Mutations in an antibody Fv modelled against a C_GCAxxG_C_C family protein

A cysteine that follows two consecutive glycines is the most distinctive residue of the site considered here. It sits where a loop meets a helix in the target, a C_GCAxxG_C_C family protein from Bacillota, of which the sequence may represent one domain. All structures and binding outcomes described here are computed predictions, and none comes from an experiment.

The target sequence is: MDLAKRVYYYMPDDKAVNQKNRGMFNCSEAMLRAINDKYNLNISEDAKVQMAAFGGGFFMGDACGLLVGGYAGLAHMYTPKTSPMANDKLKTVCREWYLRFNNNFDTVACNKMKPLTGGCSGHPMQAAKIFEKLVNDVGYQVGD

The starting heavy and light variable domains are: VH: QVQLKESGPGLVAPSQSLSITCTVSGFSLTSFAVNWVRQPPGKGLEWLGMINDEGYTAYNSALKSRLSISKDNSKSQVFLKMNSLHTDDTARYYCARESKIGEVYWGQGTTLTVSS VL: DIQMTQSPASLSASVGETVTITCRASGNKNDNVAWYQQKQGKSPQLLVYYADLLEDGVPSRFSGSGSGTQYSLKINSLQPEDFGSYYCQHSFRLPSTFGGGTKLEIK

Backbone model:
Amino acid sequence: MDLAKRVYYYMPDDKAVNQKNRGMFNCSEAMLRAINDKYNLNISEDAKVQMAAFGGGFFMGDACGLLVGGYAGLAHMYTPKTSPMANDKLKTVCREWYLRFNNNFDTVACNKMKPLTGGCSGHPMQAAKIFEKLVNDVGYQVGD
Amino acid sequence: QVQLKESGPGLVAPSQSLSITCTVSGFSLTSFAVNWVRQPPGKGLEWLGMINDEGYTAYNSALKSRLSISKDNSKSQVFLKMNSLHTDDTARYYCARESKIGEVYWGQGTTLTVSS
Amino acid sequence: DIQMTQSPASLSASVGETVTITCRASGNKNDNVAWYQQKQGKSPQLLVYYADLLEDGVPSRFSGSGSGTQYSLKINSLQPEDFGSYYCQHSFRLPSTFGGGTKLEIK
Repeated sequence: MDLAKRVYYYMPDDKAVNQKNRGMFNCSEAMLRAINDKYNLNISEDAKVQMAAFGGGFFMGDACGLLVGGYAGLAHMYTPKTSPMANDKLKTVCREWYLRFNNNFDTVACNKMKPLTGGCSGHPMQAAKIFEKLVNDVGYQVGD
Repeated sequence: QVQLKESGPGLVAPSQSLSITCTVSGFSLTSFAVNWVRQPPGKGLEWLGMINDEGYTAYNSALKSRLSISKDNSKSQVFLKMNSLHTDDTARYYCARESKIGEVYWGQGTTLTVSS
Repeated sequence: DIQMTQSPASLSASVGETVTITCRASGNKNDNVAWYQQKQGKSPQLLVYYADLLEDGVPSRFSGSGSGTQYSLKINSLQPEDFGSYYCQHSFRLPSTFGGGTKLEIK
């Protein structure tokens, strides 16, 4: 299943259905949860819940929560368990994620992205497509 | 099930104003954006504007000075108003609901003829 | 505003052929491009969204591709029910715009 469709599962249009069944996930948490499902990362619930603090650009309109959720996902994917410090691959992939995100949206700032499109309704799907293409270009093997 | 239905005056004289109502069912206007699109006879589709779940509006740049979109969430209605009509505004007018996953539901459209 | 230049304006093809319709965007920042089919006298129907995601229920002979400023809709093994008009639409930035359309006629 495409990552974009997985992000939609966590941020559906029908807010009342999401609230009733599972609660509303912000963009940062939704992004990480979708990445976790797509790539079988086995991220703990506690780690995923921490992303709630990164929505709405840190609640200040700063860095987009989708960008931050992607960073957290990349950390789980490209940080070797035997050598988590000094991880040049993680740095390279995160820089590329930032650059592709910024090129696509002209900014990383939540408060600057929203006025360009009249809200964020399409941003989760687009961010997911960018992320998935990046991972396909770089390559990912479970347990790397 | 998701449905949208446009209703309007059908025939309007030049320089007058248009008011078209989009009545929706099967979804809440507090959860989805609604777009307005028109199509002149034998021609292509033209995006007119939108109103999102929070009430933010945006308009086609060439028509912005003549357009107004509003809604009544409790009545499940979206309103398109256009002032200073020309014969070139003759078209079929649609409302459409858009989702984040690209699902788009269209009304059947209503025809407006601008003629003396 | 981002403009969508769609080509060709009309196209004739036989059943079983493969056809490609293209759209070029005047600005290029994302892949929020949709493709619609419109049959005579009917409302448009979504085929593809986000450039290459196929809408549920659309036959797999339809596919979208492209990024940046170039986008394509491909119809493999053309069927009689595929004739009609096709439109691309950009939705990354407000205002959204449609391409000029392509009328696909079956020989």

Numbering runs sequentially along each chain and follows no antibody scheme. Binder residues are marked heavy or light, and all other residues belong to the target. Each step is compared with the best design so far, initially the starting Fv, which the model cannot place reliably on the target.

The first step is K to L at position 29 of the light chain, in CDR-L1. With the Fv unplaced, the lysine has no assignable partner. The mutation is predicted to weaken binding and is dropped. A positive charge gives way to a hydrophobic branch, but the placement remains uncertain, so no contact explains the result.

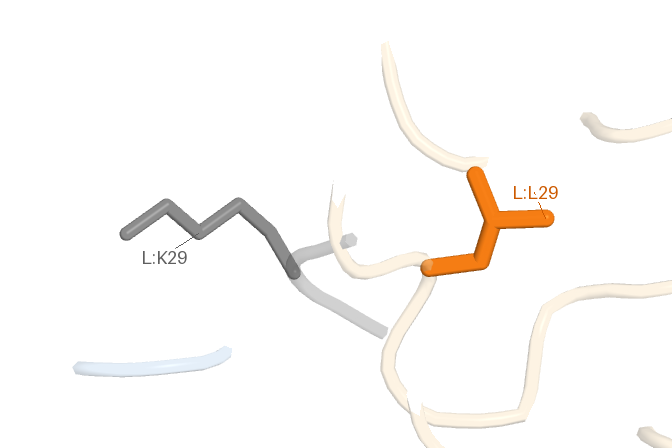
Light K to L at position 29, with the old binder overlaid on the new pose and no target residue near enough to draw; in the close-ups, old side chains are gray, new ones orange and target residues blue. Dashes in these pictures mark polar contacts in a single prediction; the discussion ignores those that don't recur across predictions.

The second step combines D to S at light position 31, in CDR-L1, with D to F at light position 52, in CDR-L2. Neither aspartate has a defined contact. Predicted binding weakens, and the starting design stays. The pair removes negative charge from both loops, but there is still no reliable pose, and the two effects cannot be separated.

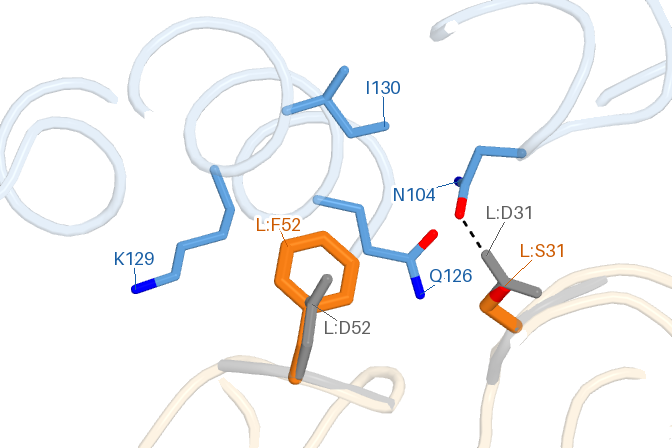
Light D to S at position 31 and D to F at position 52, with the old binder overlaid on the new pose, near target N104, Q126, K129 and I130.

The third step changes K to R at heavy position 100, in CDR-H3, where the lysine likewise has no known partner. This is predicted to strengthen binding greatly, and it gives the new best design so far. The Fv now has a defined placement, with heavy R100 lying against Y8, M11, D13 and S121. Its side chain hydrogen-bonds to the backbone of M11 and S121, and its own backbone bonds to D13. Since the charge is unchanged, the benefit probably comes from the flat guanidinium group, which can donate hydrogen bonds in several directions and bridge segments far apart in the target sequence.

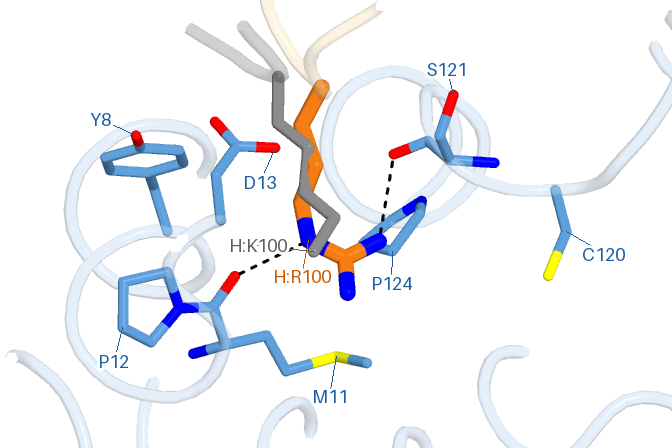
Heavy K to R at position 100, with target Y8, M11, D13, C120, S121 and P124.

Next door in CDR-H3, the fourth step makes S to P at heavy position 99. The serine only grazes D13 and S121. The model predicts weaker binding, so serine stays. Proline brushes S121 alone, and heavy R100 loses its hold on M11 and its backbone bond to D13. New contacts elsewhere, including a salt bridge from heavy E54 to K114, do not appear to compensate. The rigid ring may bend the loop away from the shape that suits the arginine.

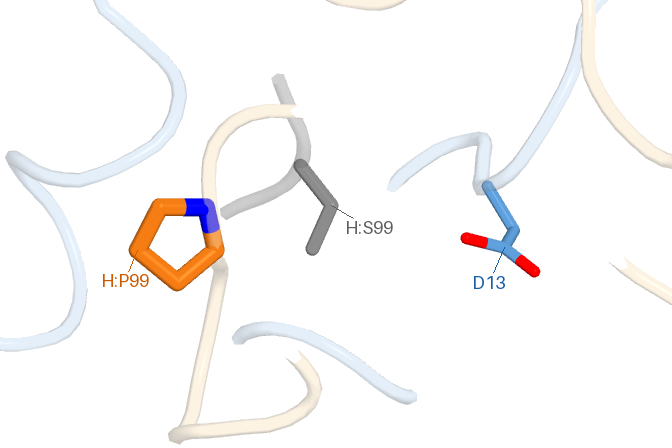
Heavy S to P at position 99, with target D13.

The fifth step pairs S to N at heavy position 99 with Y to K at light position 49, a framework residue. The serine lightly touches D13 and S121, and the tyrosine rests on M125. Together they are predicted to weaken binding, and neither is kept. The asparagine makes the same faint contacts as serine, while light K49 packs against Y8 and hydrogen-bonds to it. Heavy R100 gains a backbone bond with G122 but lets go of Y8 and S121. Displacement of the arginine is a plausible cause, though either mutation could be responsible.

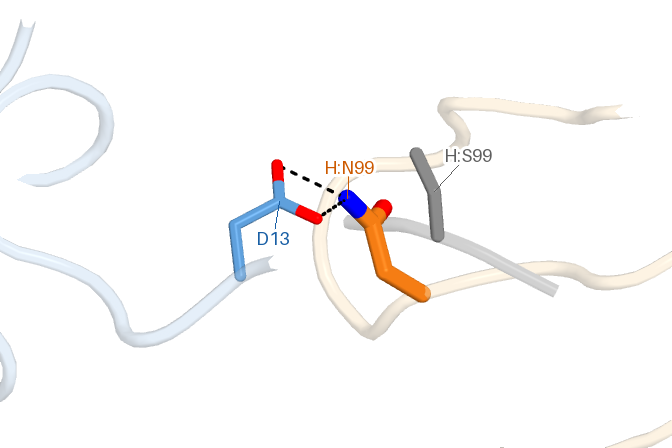
Heavy S to N at position 99, with the old binder overlaid on the new pose, near target D13.

In the sixth step the mutation is K to E at light position 29. In the current pose, this lysine forms a salt bridge with D106 and a backbone hydrogen bond to N104. A large loss of binding is predicted, and lysine is retained. The glutamate finds no stable partner, and the bond from heavy E98 to S121 also disappears. Reversing the charge probably turns attraction to D106 into repulsion. The earlier leucine, which cannot form a salt bridge either, is consistent with a preference for positive charge here.

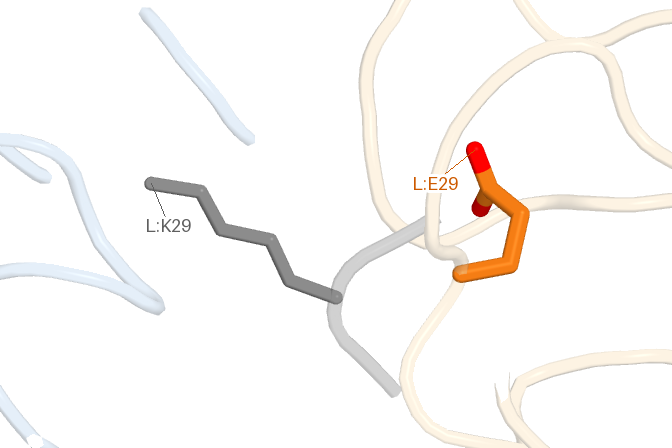
Light K to E at position 29, with the old binder overlaid on the new pose and no target residue within drawing range.

The seventh step is N to L at light position 32, a CDR-L1 residue that packs against Q126. Binding is predicted to weaken sharply, and the mutation is discarded. The model can no longer place the Fv with confidence. Leucine is close to asparagine in size, which suggests that a polar amide matters beside this glutamine, although no pose is available to confirm it.

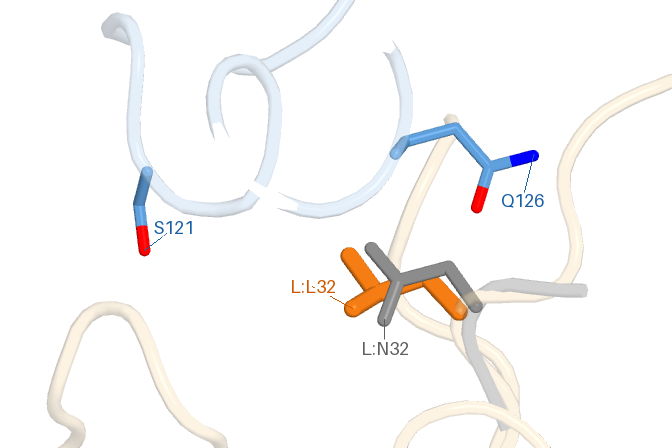
Light N to L at position 32, with target S121 and Q126.

The eighth step tries S to L at heavy position 99, again replacing the serine that skims D13 and S121. The prediction is much weaker binding, so the best design so far is unchanged. Leucine makes no lasting contact, heavy R100 comes away from S121, and light L54 loses its backbone bond to K5, despite new packing by heavy I101 and light F92. As in the other variants at this position, the neighbouring arginine is disturbed, perhaps here because the larger side chain crowds the loop.

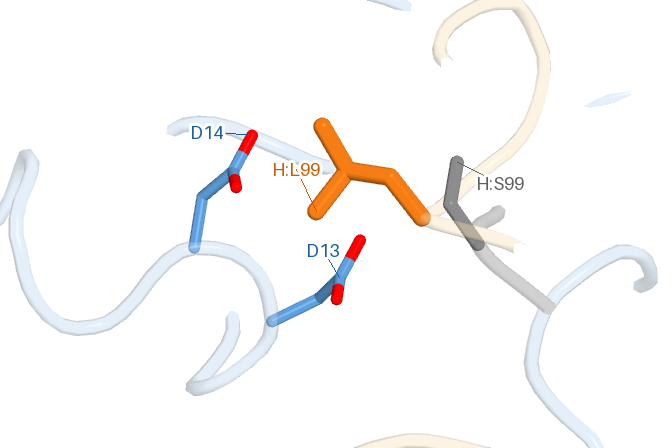
Heavy S to L at position 99, with target D13 and D14.

The ninth step brings together Y to N at light position 49 and F to L at light position 92, in CDR-L3. The tyrosine lies on M125, and the phenylalanine makes only marginal contact with T117. The pair is predicted to strengthen binding, and both are carried forward. Light N49 has no steady partner, whereas light L92 settles against T117, G122 and Q126. Heavy Y56, S99 and R100 gain hydrogen bonds to P115, S121 and C120, respectively, while those from heavy E98, light K29 and light Y50 to S121, N104 and G122 are lost. Leucine may fit this surface better than a rigid ring, but neither mutation is tested alone, so the credit belongs to the pair.

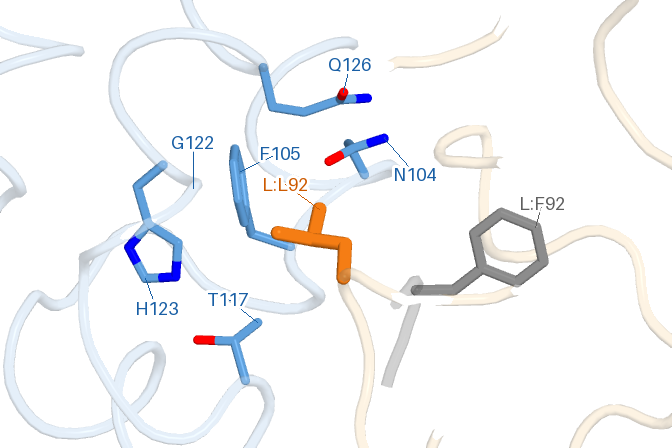
Light F to L at position 92, with target F105, T117, G122, H123 and Q126.

The tenth step makes E to L at heavy position 103, in CDR-H3, where the glutamate has no consistent contact with the target. Predicted binding strengthens, and this becomes the best design so far. The leucine does not engage the target either. Heavy E98 recovers its bond to S121 and heavy Y56 packs on P115, while the backbones of heavy S99 and R100 give up their bonds to S121. The effect seems indirect, perhaps through loop shape or the removal of a negative charge, and the contacts do not settle it.

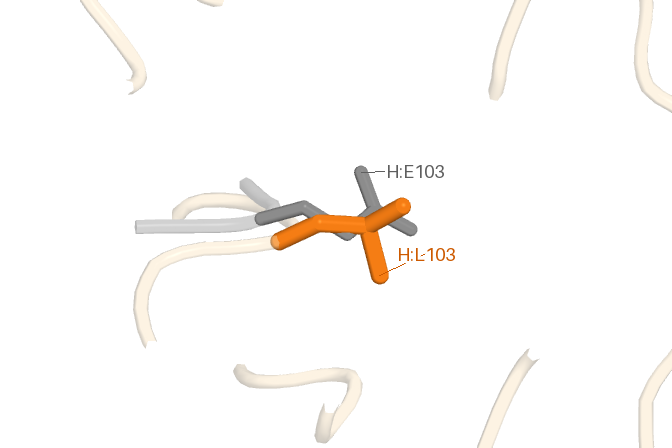
Heavy E to L at position 103, with no target residue close enough to show.

The eleventh step joins R to S at heavy position 97, at the base of CDR-H3, with K to H at light position 29. The arginine just reaches D13, and the lysine pairs with D106. These mutations are predicted to weaken binding severely and are not kept. No reliable pose remains. Histidine is shorter than lysine and mostly neutral, so it would be a poor partner for D106, but the arginine may also support its own loop, and the loss cannot be assigned to one mutation.

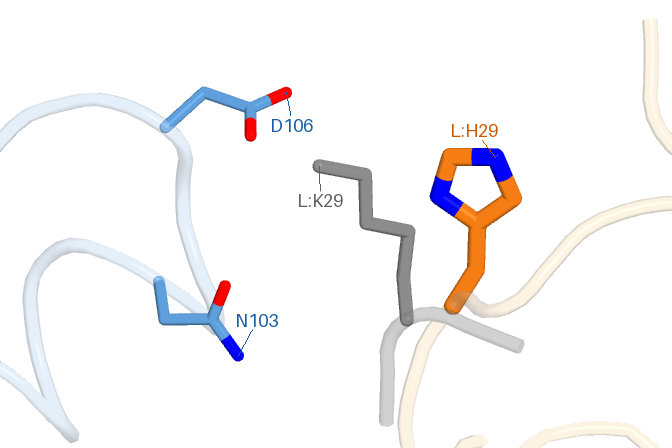
Light K to H at position 29, with target N103 and D106.

The twelfth step is S to G at heavy position 99. By now the serine packs against D13 and hydrogen-bonds to it. Much weaker binding is predicted, and serine again stays. Glycine scarcely reaches D13, and heavy E98, R100 and I101 lose contacts with S121, P124 and Y8, respectively. Taken with proline, asparagine and leucine, this suggests that small size is not enough: serine may offer both a compact hydroxyl and the backbone behaviour that holds the loop in place.

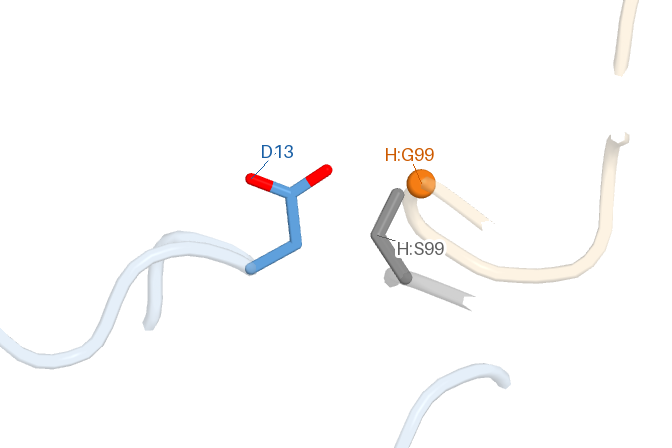
Heavy S to G at position 99, with target D13.

The thirteenth step changes L to I at light position 94, in CDR-L3. The leucine packs on T117 and shares a backbone-to-backbone hydrogen bond with L116. Predicted binding is essentially unchanged, and leucine is kept. Isoleucine preserves both interactions and also reaches G118, while light L92 gains contact with F105 and heavy Y56 stops packing on P115. The tolerance probably reflects a main-chain bond that either isomer can make.

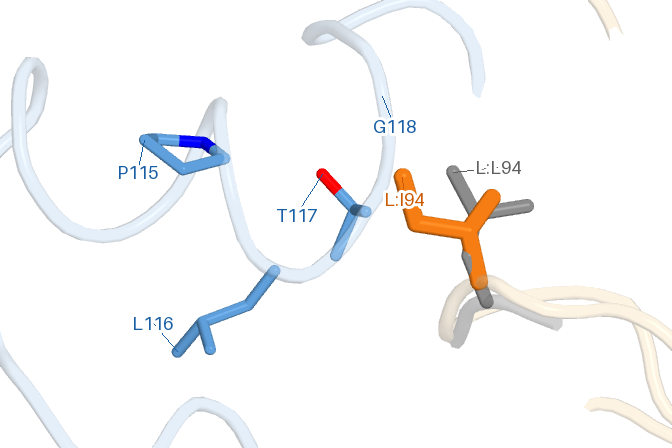
Light L to I at position 94, with target P115, L116, T117 and G118.

The fourteenth step is L to G at light position 54, in CDR-L2, whose backbone hydrogen-bonds to K5. The mutation is predicted to leave binding about the same and is not adopted. Glycine keeps only a glancing contact with K5, suggesting that neither this bond nor the leucine side chain contributes much.

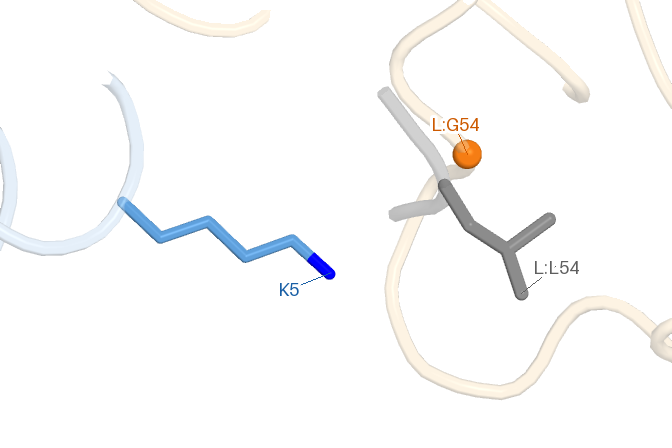
Light L to G at position 54, with target K5.

The best design overall is the one from the tenth step. It carries K to R at heavy position 100, E to L at heavy position 103, Y to N at light position 49 and F to L at light position 92. Its modelled interface is confident, and it is predicted to bind far more strongly than the starting Fv.

Its sequences are: VH: QVQLKESGPGLVAPSQSLSITCTVSGFSLTSFAVNWVRQPPGKGLEWLGMINDEGYTAYNSALKSRLSISKDNSKSQVFLKMNSLHTDDTARYYCARESRIGLVYWGQGTTLTVSS VL: DIQMTQSPASLSASVGETVTITCRASGNKNDNVAWYQQKQGKSPQLLVNYADLLEDGVPSRFSGSGSGTQYSLKINSLQPEDFGSYYCQHSLRLPSTFGGGTKLEIK

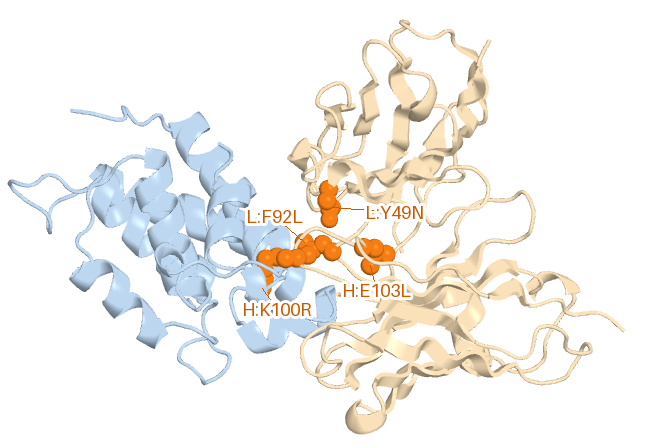
The whole final complex, with the target in pale blue, the binder in pale orange and side chains that differ from the start as orange spheres.

Against this target, the predictions favor an arginine at heavy position 100, lying among Y8, M11, D13, S121 and P124 and bonding to the target backbone. Beside it they favor serine at heavy 99 facing D13, with heavy E98 bonding to S121 and heavy I101 against Y8. On the light chain, they favor lysine at 29 for D106 and a polar asparagine at 32 for Q126. Leucine at light 92 with asparagine at light 49 is favored as a pair, and leucine is preferred to glutamate at heavy 103, away from the contact surface. The modelled interface also uses heavy N52 and Y56 near P115 and G118, light Y50 along M125, Q126 and K129, and salt bridges from light D52 to K129 and light R93 to D106, though none of these is tested alone. Light 94 accepts leucine or isoleucine, and light 54 tolerates glycine. The changes to avoid are those that remove or reverse the charge facing D106, put leucine at light 32, or unsettle heavy R100 by replacing the serine next to it.